Interviewer: The target is a bacterial thioredoxin: MHMHDPHPYSYDVEEANFDERVVARSQDAPILLDIGAEWCAPCKVLGPHLERLAKEYSGKFLLAKVDADENMRIAGKHKVRGFPTVIAYSRGAEFDRFHSSQPDHFLRQFIDKLISHHQSGA

The starting nanobody is: EVQLVESGGGLVQPGRSLTLSCAASGFTSSIVFTGWYRQAPGKQRELVAAIQDGVTLYADSVKGRFTISRDNAKNSIYLQMNSLRPEDTALYYCAAILSEDWTRKYWGQGTQVTVSS

Co-folded model of the target and the binder:
Amino acid sequence: MHMHDPHPYSYDVEEANFDERVVARSQDAPILLDIGAEWCAPCKVLGPHLERLAKEYSGKFLLAKVDADENMRIAGKHKVRGFPTVIAYSRGAEFDRFHSSQPDHFLRQFIDKLISHHQSGA
Amino acid sequence: EVQLVESGGGLVQPGRSLTLSCAASGFTSSIVFTGWYRQAPGKQRELVAAIQDGVTLYADSVKGRFTISRDNAKNSIYLQMNSLRPEDTALYYCAAILSEDWTRKYWGQGTQVTVSS
């Protein structure tokens, strides 16, 4: 079975397109910004899990993925201190964040809170 | 000054085992990443095994044969290498990232592992 199926709700982000693909795009839909690294073992667990949730939620949120080693300014701007770091964006601003791999119920609650926040216009 | 010192390398026959050790010292913040890399002659350095927050990651070529572990009390990282093959011949480096600056990876000087008949 293919462990990572492409879908329209997940995409890679770089320094050159961050403002367009995250800041501006977060006006249309809430975004989870997943900041990780190739050497980060928990990232290899969390990443596929978030991909599955992005597909399940069918565009109610989008998943933007950043490799911190290739995009140090993005990680620095967000003051990332460890990996994985997941930042919830809504309407051009950070709403909340978490660190480390988390169980499914935590991820769903975090995502649901972000979606509710985005829908309220806050 | 942060230092990582590897030990335990050597010349062994195929099918045998080795344990590599890496002692970390000179730091004032917690280690958020530890891992083992290797570099064979003429090849790029590659990640072999990593451990972070109890989660392990292995290169496909070593899965089931190598085990990474960490002893936080001794600030030490180990690589148990079983069923060694000639293609495991390489200079093995330990690496660490500290919580104070994730953009900086600290390296040891390496320990040679040679698997040959």
């Amino acid at each position: 079975m293919h462990m990572h199926d492409p879908h329209p709700y997940s995409y890679d982000v770089e320094e050159a397109n961050f403002d367009e693909r995250v800041v501006a795009r977060s006006q249309d839909a809430p975004i989870l910004l997943d900041i990780g690294a190739e050497w980060c073992a928990p990232c290899k667990v969390l990443g596929p899990h978030l991909e599955r949730l992005a597909k399940e939620y069918s565009g109610k949120f989008l998943l933007a993925k950043v490799d911190a080693d290739e995009n140090m300014r993005i990680a620095g701007k967000h003051k990332v201190r460890g990996f994985p770091t997941v930042i919830a964006y809504s309407r051009g601003a950070e709403f909340d964040r978490f660190h480390s791999s988390q169980p499914d119920h935590f991820l769903r609650q975090f995502i649901d809170k972000l979606i509710s926040h985005h829908q309220s216009g806050a | 000054e942060v230092q990582l010192v590897e030990s335990g390398g050597g010349l062994v026959q195929p099918g045998r085992s080795l344990t590599l050790s890496c002692a970390a010292s000179g730091f004032t913040s917690s280690i958020v990443f530890t891992g083992w890399y290797r570099q064979a002659p003429g090849k790029q350095r590659e990640l072999v095994a990593a451990i972070q927050d109890g989660v392990t990651l292995y290169a496909d070529s070593v899965k089931g044969r190598f085990t990474i572990s960490r002893d936080n009390a001794k600030n030490s990282i180990y690589l148990q290498m079983n069923s060694l093959r000639p293609e495991d011949t390489a200079l093995y480096y330990c690496a660490a990232i500290l919580s104070e600056d994730w953009t900086r990876k600290y390296w040891g000087q390496g320990t040679q592992v040679t698997v040959s008949s």

Designer: Every structure and binding outcome here is predicted, and none is measured.

Interviewer: Numbering sequentially along each chain, binder Leu57 in CDR2 rests against target Ala41 and Lys44. Is p.Leu57Met predicted to be affinity-enhancing, affinity-reducing or neutral?

Designer: Strongly affinity-reducing, in the prediction. No reliable bound arrangement emerges, so there are no new contacts to inspect. Methionine is also hydrophobic, and the old contacts don't explain so large a loss.

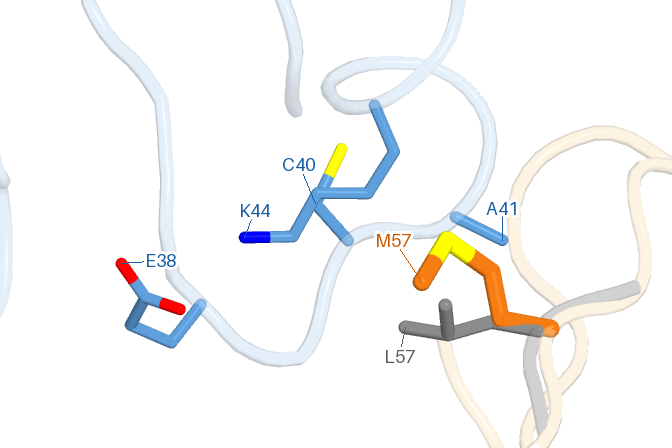
The p.Leu57Met edit is overlaid on the parent's pose, with the old side chain gray, the new one orange, and target residues including Ala41 and Lys44 blue. In every panel, a dashed line is a polar contact in that particular model; the description keeps to bonds found in a majority of the models.

Interviewer: Binder Asp53 in CDR2 grazes target Pro42, and binder Ser99 in CDR3 grazes target Arg81. If I introduce p.Asp53Ala and p.Ser99Thr, does binding go down?

Designer: Yes, predicted binding drops sharply, and the nanobody's placement becomes uncertain. Such light contacts don't account for that, and neither edit can be blamed alone.

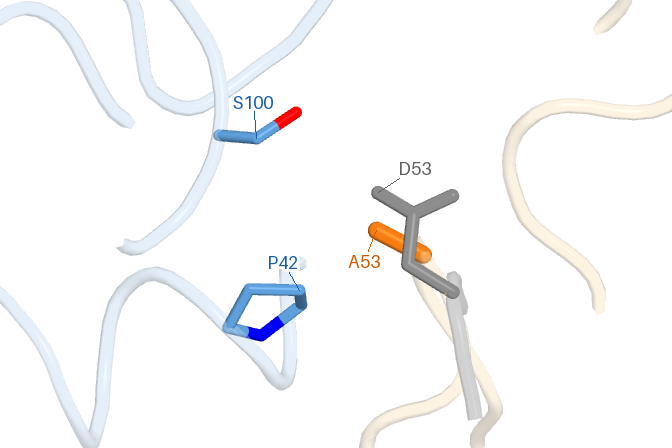
The p.Asp53Ala edit is overlaid on the parent's pose near target Pro42 and Ser100.

Interviewer: Binder Val55 in CDR2 sits against target Ala41 and Pro42. After p.Val55Asn, does binding fall?

Designer: Yes, it is predicted to fall a long way, with no dependable complex. Those helical target residues offer a nonpolar surface, which probably cannot repay a polar amide for shedding its water.

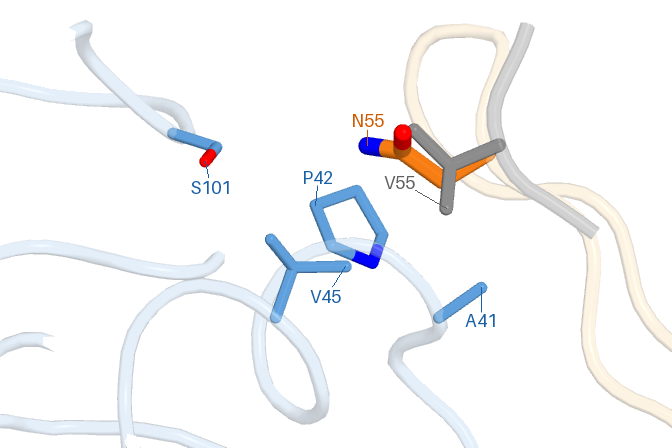
The p.Val55Asn edit is overlaid on the parent's pose by target Ala41, Pro42 and Val45.

Interviewer: In CDR2, binder Thr56 brushes target Ala41, while binder Leu57 leans on target Ala41 and Lys44. Good or bad for binding: p.Thr56Pro with p.Leu57Ala?

Designer: Very bad, as modelled, with no convincing placement. Proline may distort the backbone and alanine may leave a gap, but their effects can't be separated.

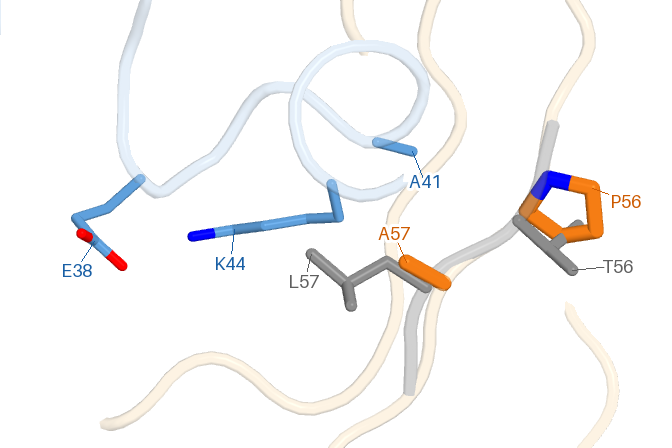
The p.Thr56Pro and p.Leu57Ala edits are overlaid on the parent's pose near target Glu38, Ala41 and Lys44.

Interviewer: Binder Gln52 in CDR2 contacts target Pro42 and hydrogen-bonds to the backbone of target Phe83. Does p.Gln52Val do anything to binding at all?

Designer: Yes, it greatly weakens predicted binding and leaves the complex unresolved. Valine is shorter and its side chain cannot hydrogen-bond, so it probably removes an anchor.

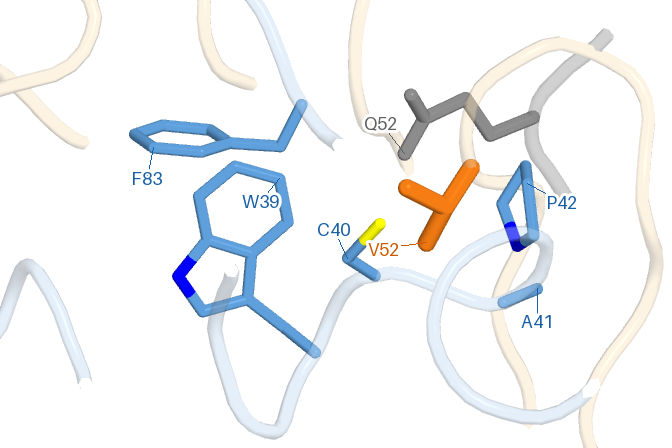
The p.Gln52Val edit is overlaid on the parent's pose by target Pro42 and Phe83.

Interviewer: Binder Trp102 in CDR3 lies against target Ala68, Ala75, Arg81 and Phe83, and hydrogen-bonds to the backbone of target Val80. How would you classify p.Trp102Asn?

Designer: As strongly reducing predicted affinity, with no trustworthy pose. A small amide presumably cannot cover the surface that the broad indole ring does. The starting design remains the parent.

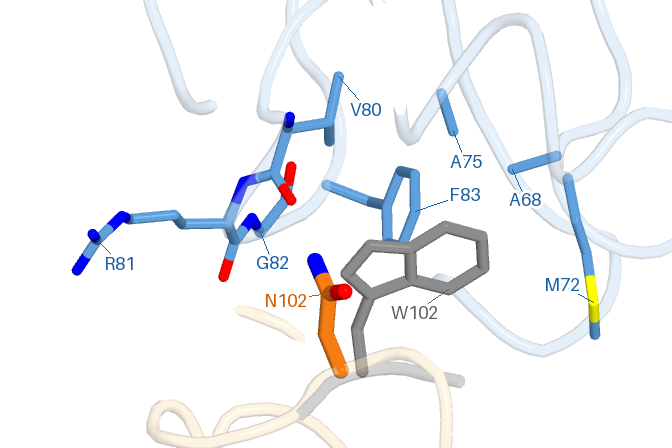
The p.Trp102Asn edit is overlaid on the parent's pose among target Ala68, Ala75, Val80, Arg81 and Phe83.

Interviewer: Binder Phe33 in CDR1 presses against target Trp39. If I introduce p.Phe33Ser, does binding go down?

Designer: No, predicted binding goes up. Serine still contacts target Trp39, and binder Lys105 now reaches that ring too. The bulky phenylalanine may crowd this loop tryptophan, whereas a small residue lets it settle against the nanobody. This design becomes the parent.

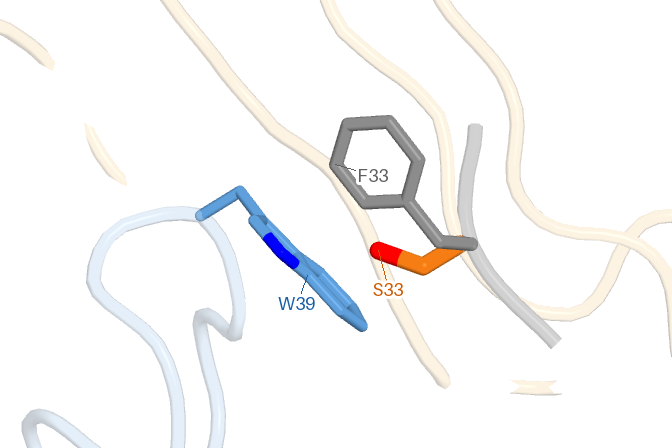
The p.Phe33Ser edit is shown beside target Trp39.

Interviewer: In this parent, binder Gln52 still meets target Pro42 and bonds to the target's Phe83 backbone. After p.Gln52His, does binding fall?

Designer: Yes, computed binding falls steeply, and the pose is unreliable. Histidine can form hydrogen bonds, but its rigid ring may not put a polar atom where glutamine does.

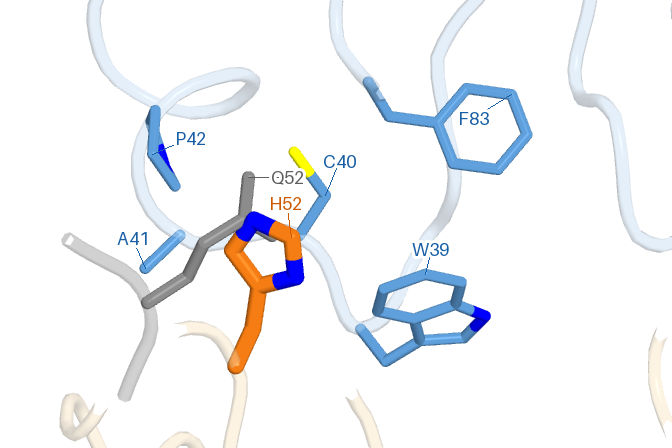
The p.Gln52His edit is shown with target Trp39, Pro42 and Phe83.

Interviewer: Take that same glutamine, with the same contacts. Good or bad for binding: p.Gln52Val, now alongside binder Ser33?

Designer: Very bad again in the prediction, with no settled complex. The smaller residue at binder position 33 apparently doesn't make up for a missing hydrogen bond.

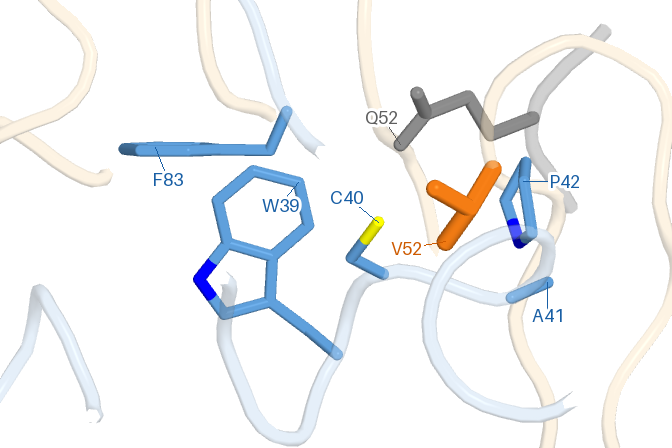
The p.Gln52Val edit is overlaid on the parent's pose near target Trp39, Pro42 and Phe83.

Interviewer: Does p.Gln52Leu, at that same spot by target Pro42 and Phe83, do anything to binding?

Designer: Yes, it severely weakens modelled binding, and no credible arrangement appears. Leucine is close to glutamine in size but has no polar tip, which suggests that filling the space is not enough.

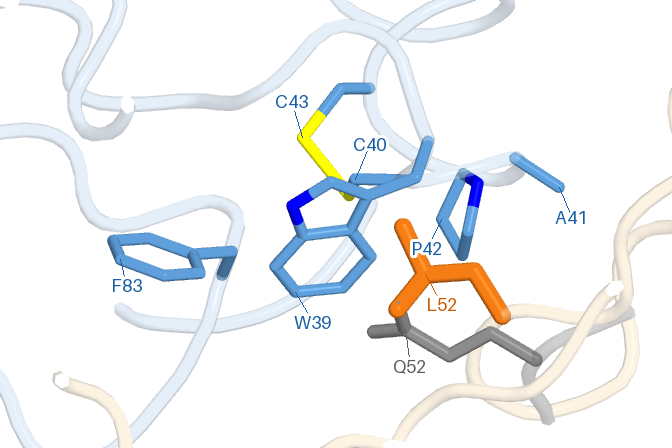
The p.Gln52Leu edit is overlaid on the parent's pose by target Cys40, Pro42, Cys43 and Phe83.

Interviewer: Binder Ser33 in CDR1 and Ile97 in CDR3 both touch target Trp39. How would you classify p.Ser33Tyr with p.Ile97Trp?

Designer: As strongly affinity-reducing, by prediction. The nanobody has no clear position on the target. Two large aromatics could overfill the space that target Trp39 needs, though either might be responsible.

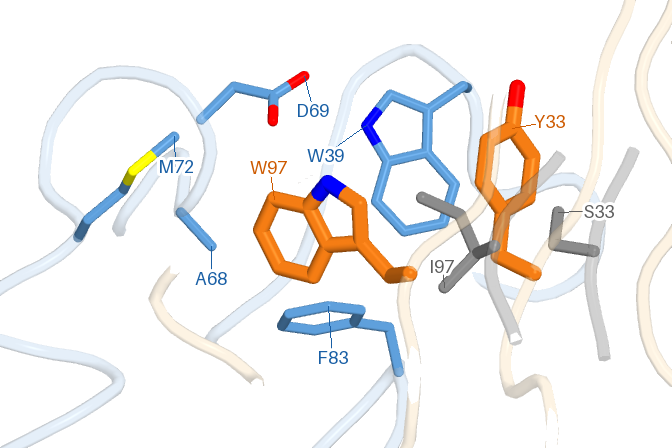
The p.Ser33Tyr and p.Ile97Trp edits are shown with target Trp39, Asp69, Met72 and Phe83.

Interviewer: Binder Ala50 in CDR2 skims target Trp39 and Ala41, and binder Lys105 in CDR3 lies along that tryptophan. If I introduce p.Ala50Val and p.Lys105Ser, does binding go down?

Designer: Yes, it is expected to drop heavily, and the complex is too uncertain to read. Valine might crowd the ring, or serine might withdraw support from it. The pair doesn't tell us which.

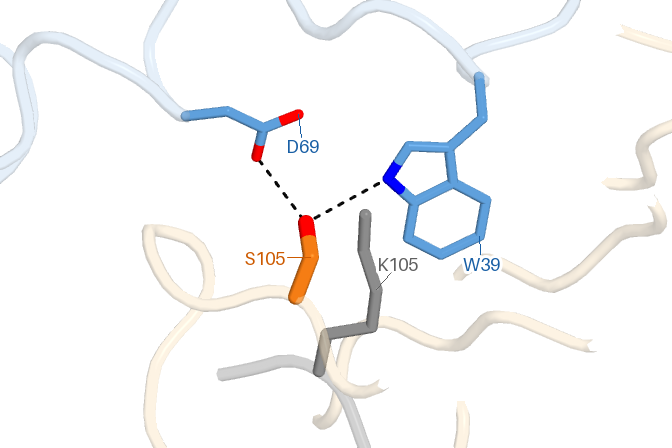
The p.Lys105Ser edit is shown near target Trp39 and Asp69.

Interviewer: Binder Ser33 sits against target Trp39. After p.Ser33Asp, does binding fall?

Designer: Yes, predicted binding falls far, leaving no reliable pose. Aspartate is fairly small, but burying its negative charge against an indole is probably costly. The parent keeps its serine.

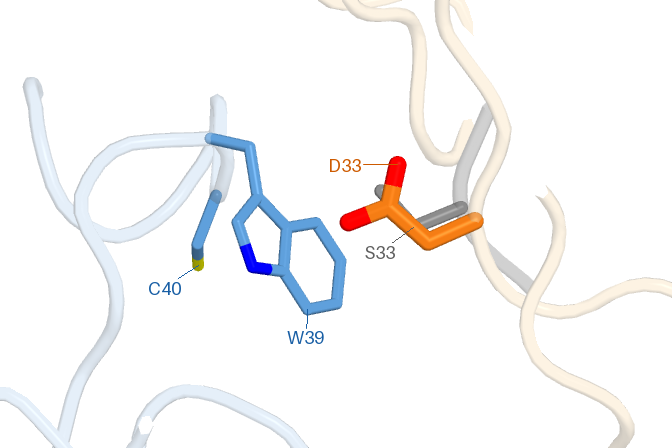
The p.Ser33Asp edit is shown beside target Trp39 and Cys40.

Interviewer: Binder Val55 contacts target Ala41 and Pro42, while binder Thr103 in CDR3 now only just reaches target Met72. Good or bad for binding: p.Val55Ile with p.Thr103Leu?

Designer: Good, as predicted. Binder Ile55 keeps the same partners, binder Leu103 nestles against target Ala75 and Phe83, and Leu47 in the binder's framework gains contact with target Trp39. Larger hydrophobic side chains plausibly cover these nonpolar patches more fully, although neither edit can take the credit alone. Both pass into the new parent.

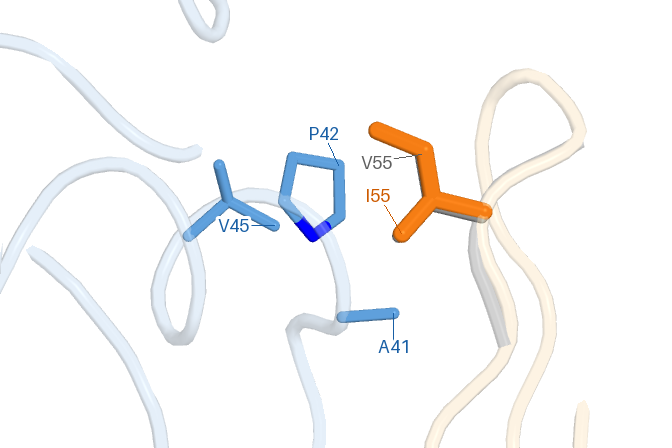
The p.Val55Ile edit is shown with target Ala41, Pro42 and Val45.

Interviewer: Binder Leu57 now touches target Trp39 as well as Ala41 and Lys44. Does p.Leu57Asn do anything to binding at all?

Designer: Not really, it's predicted to be about neutral. Asparagine keeps target Ala41 and Lys44 but loses Trp39, and binder Leu47 trades target Trp39 for Glu38. Asparagine resembles leucine in length and branching, which may be why it is tolerated where methionine is not, though the parents also differ. The parent keeps leucine.

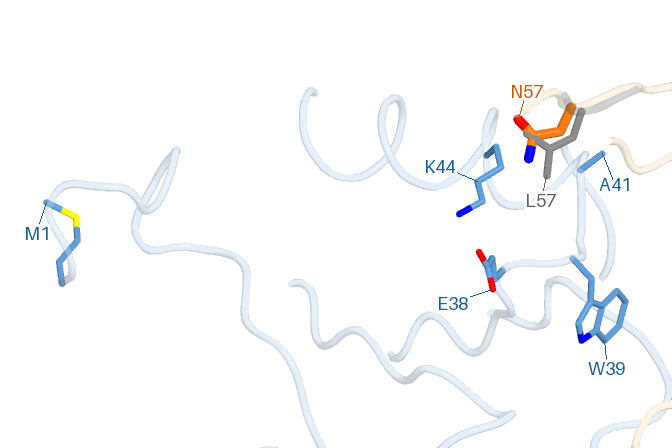
The p.Leu57Asn edit is shown among target Glu38, Trp39, Ala41 and Lys44.

Interviewer: Binder Ser33 still rests on target Trp39. Would you classify p.Ser33Ala as affinity-enhancing, affinity-reducing or neutral?

Designer: Affinity-enhancing, in the prediction. Alanine keeps the contact, and binder Trp102 now meets target Trp39 as well. Taken with phenylalanine, serine and aspartate, this suggests that the position suits something both small and nonpolar: a methyl group leaves room for the ring without burying a hydroxyl or a charge. This design becomes the parent.

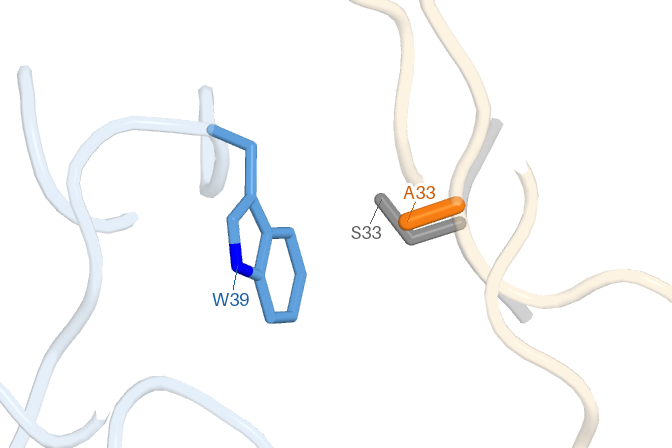
The p.Ser33Ala edit is shown beside target Trp39.

Interviewer: Binder Trp102 now spans target Trp39, Arg81, Gly82 and Phe83, with a hydrogen bond to the Arg81 backbone. If I introduce p.Trp102Leu, does binding go down?

Designer: Yes, modelled binding drops. Leucine holds only target Arg81 and Gly82, and the hydrogen bond is gone. Binder Lys105 picks up contact with target Trp39, but that apparently cannot replace an indole bridging two target loops.

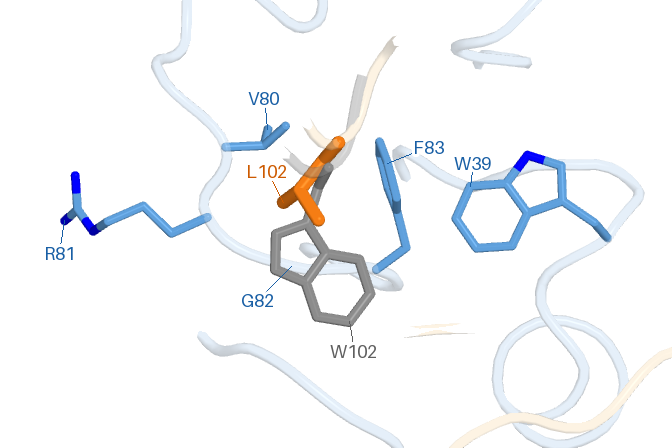
The p.Trp102Leu edit is shown with target Trp39, Arg81, Gly82 and Phe83.

Interviewer: Binder Gln52 retains its contact with target Pro42 and its bond to the target's Phe83 backbone. After p.Gln52Tyr, does binding fall?

Designer: Yes, predicted binding goes down. Tyrosine keeps a hydrogen bond to that backbone and touches target Trp39, Cys40, Pro42 and Phe83. However, binder Trp102 loses target Trp39 and its bond to target Arg81, and binder Leu103 loses target Phe83. The larger ring seems to gain its contacts at the expense of CDR3.

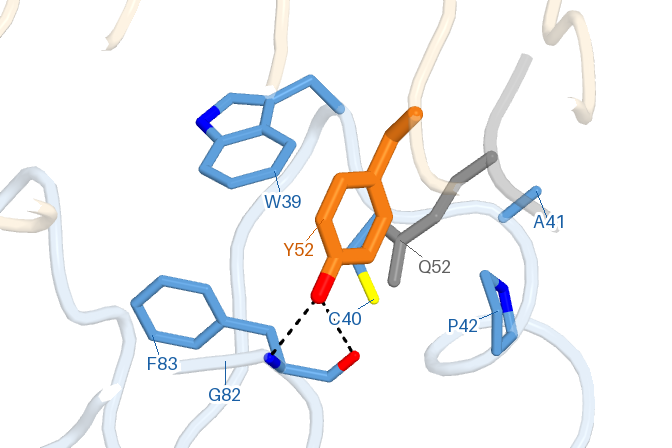
The p.Gln52Tyr edit is shown among target Trp39, Cys40, Pro42 and Phe83.

Interviewer: The parent still has Trp102 reaching from target Trp39 to the Arg81–Phe83 loop and bonding to that loop's backbone. Good or bad for binding: p.Trp102Thr?

Designer: Bad, as computed. Threonine touches target Arg81, Gly82 and Phe83 and hydrogen-bonds to the Gly82 backbone, but it misses target Trp39, which binder Lys105 again takes up. Holding one loop is probably no substitute for reaching both, so the parent stays.

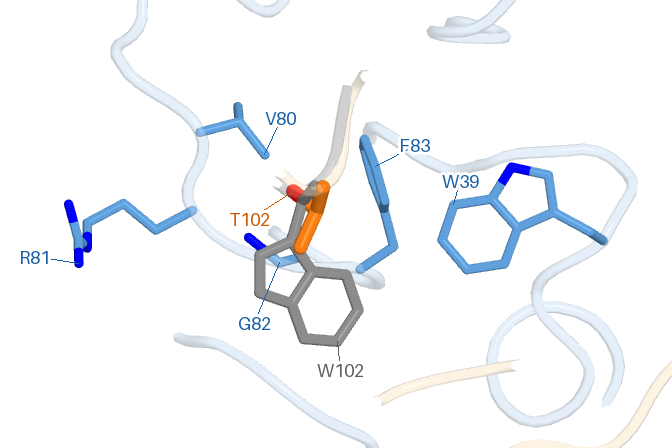
The p.Trp102Thr edit is shown with target Trp39, Arg81, Gly82 and Phe83.

Interviewer: Which design ranks highest overall?

Designer: The one carrying p.Phe33Ala, p.Val55Ile and p.Thr103Leu relative to the start. It is predicted to bind far better than the starting design, and its interface is modelled with confidence.

Its sequence is: EVQLVESGGGLVQPGRSLTLSCAASGFTSSIVATGWYRQAPGKQRELVAAIQDGITLYADSVKGRFTISRDNAKNSIYLQMNSLRPEDTALYYCAAILSEDWLRKYWGQGTQVTVSS

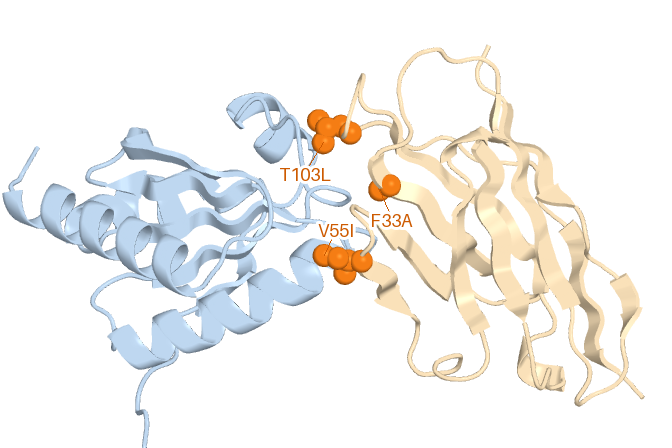
The whole final complex is shown with the target pale blue, the binder pale orange, and the side chains that differ from the start as orange spheres.

Interviewer: What does this target want from a binder?

Designer: The predictions favor a roomy, nonpolar cradle for target Trp39. That means a small residue at binder position 33, with alanine the best of those tried, while binder Leu47, Ala50, Leu57, Ile97 and Trp102 surround the ring.

They also favor two anchors to the target's Arg81–Phe83 loop. Binder Gln52 supplies a slender polar side chain that bonds to the backbone, and binder Trp102 supplies both a backbone bond and a ring broad enough to reach target Trp39. Every replacement tried at either position lowers predicted binding.

Around these, the favored side chains are branched and hydrophobic: binder Ile55 on target Ala41 and Pro42, and binder Leu103 on target Ala75 and Phe83, though their benefit is seen only as a pair. Binder position 57 takes leucine or, in the one parent where it is tried, asparagine. Binder Lys105 forms a salt bridge with target Asp69 in the final model, but no design isolates its value.

The predictions argue against bulk or negative charge at binder position 33, a polar amide at 55 and methionine at 57. They also disfavor adding contacts at one position when that costs its neighbors theirs.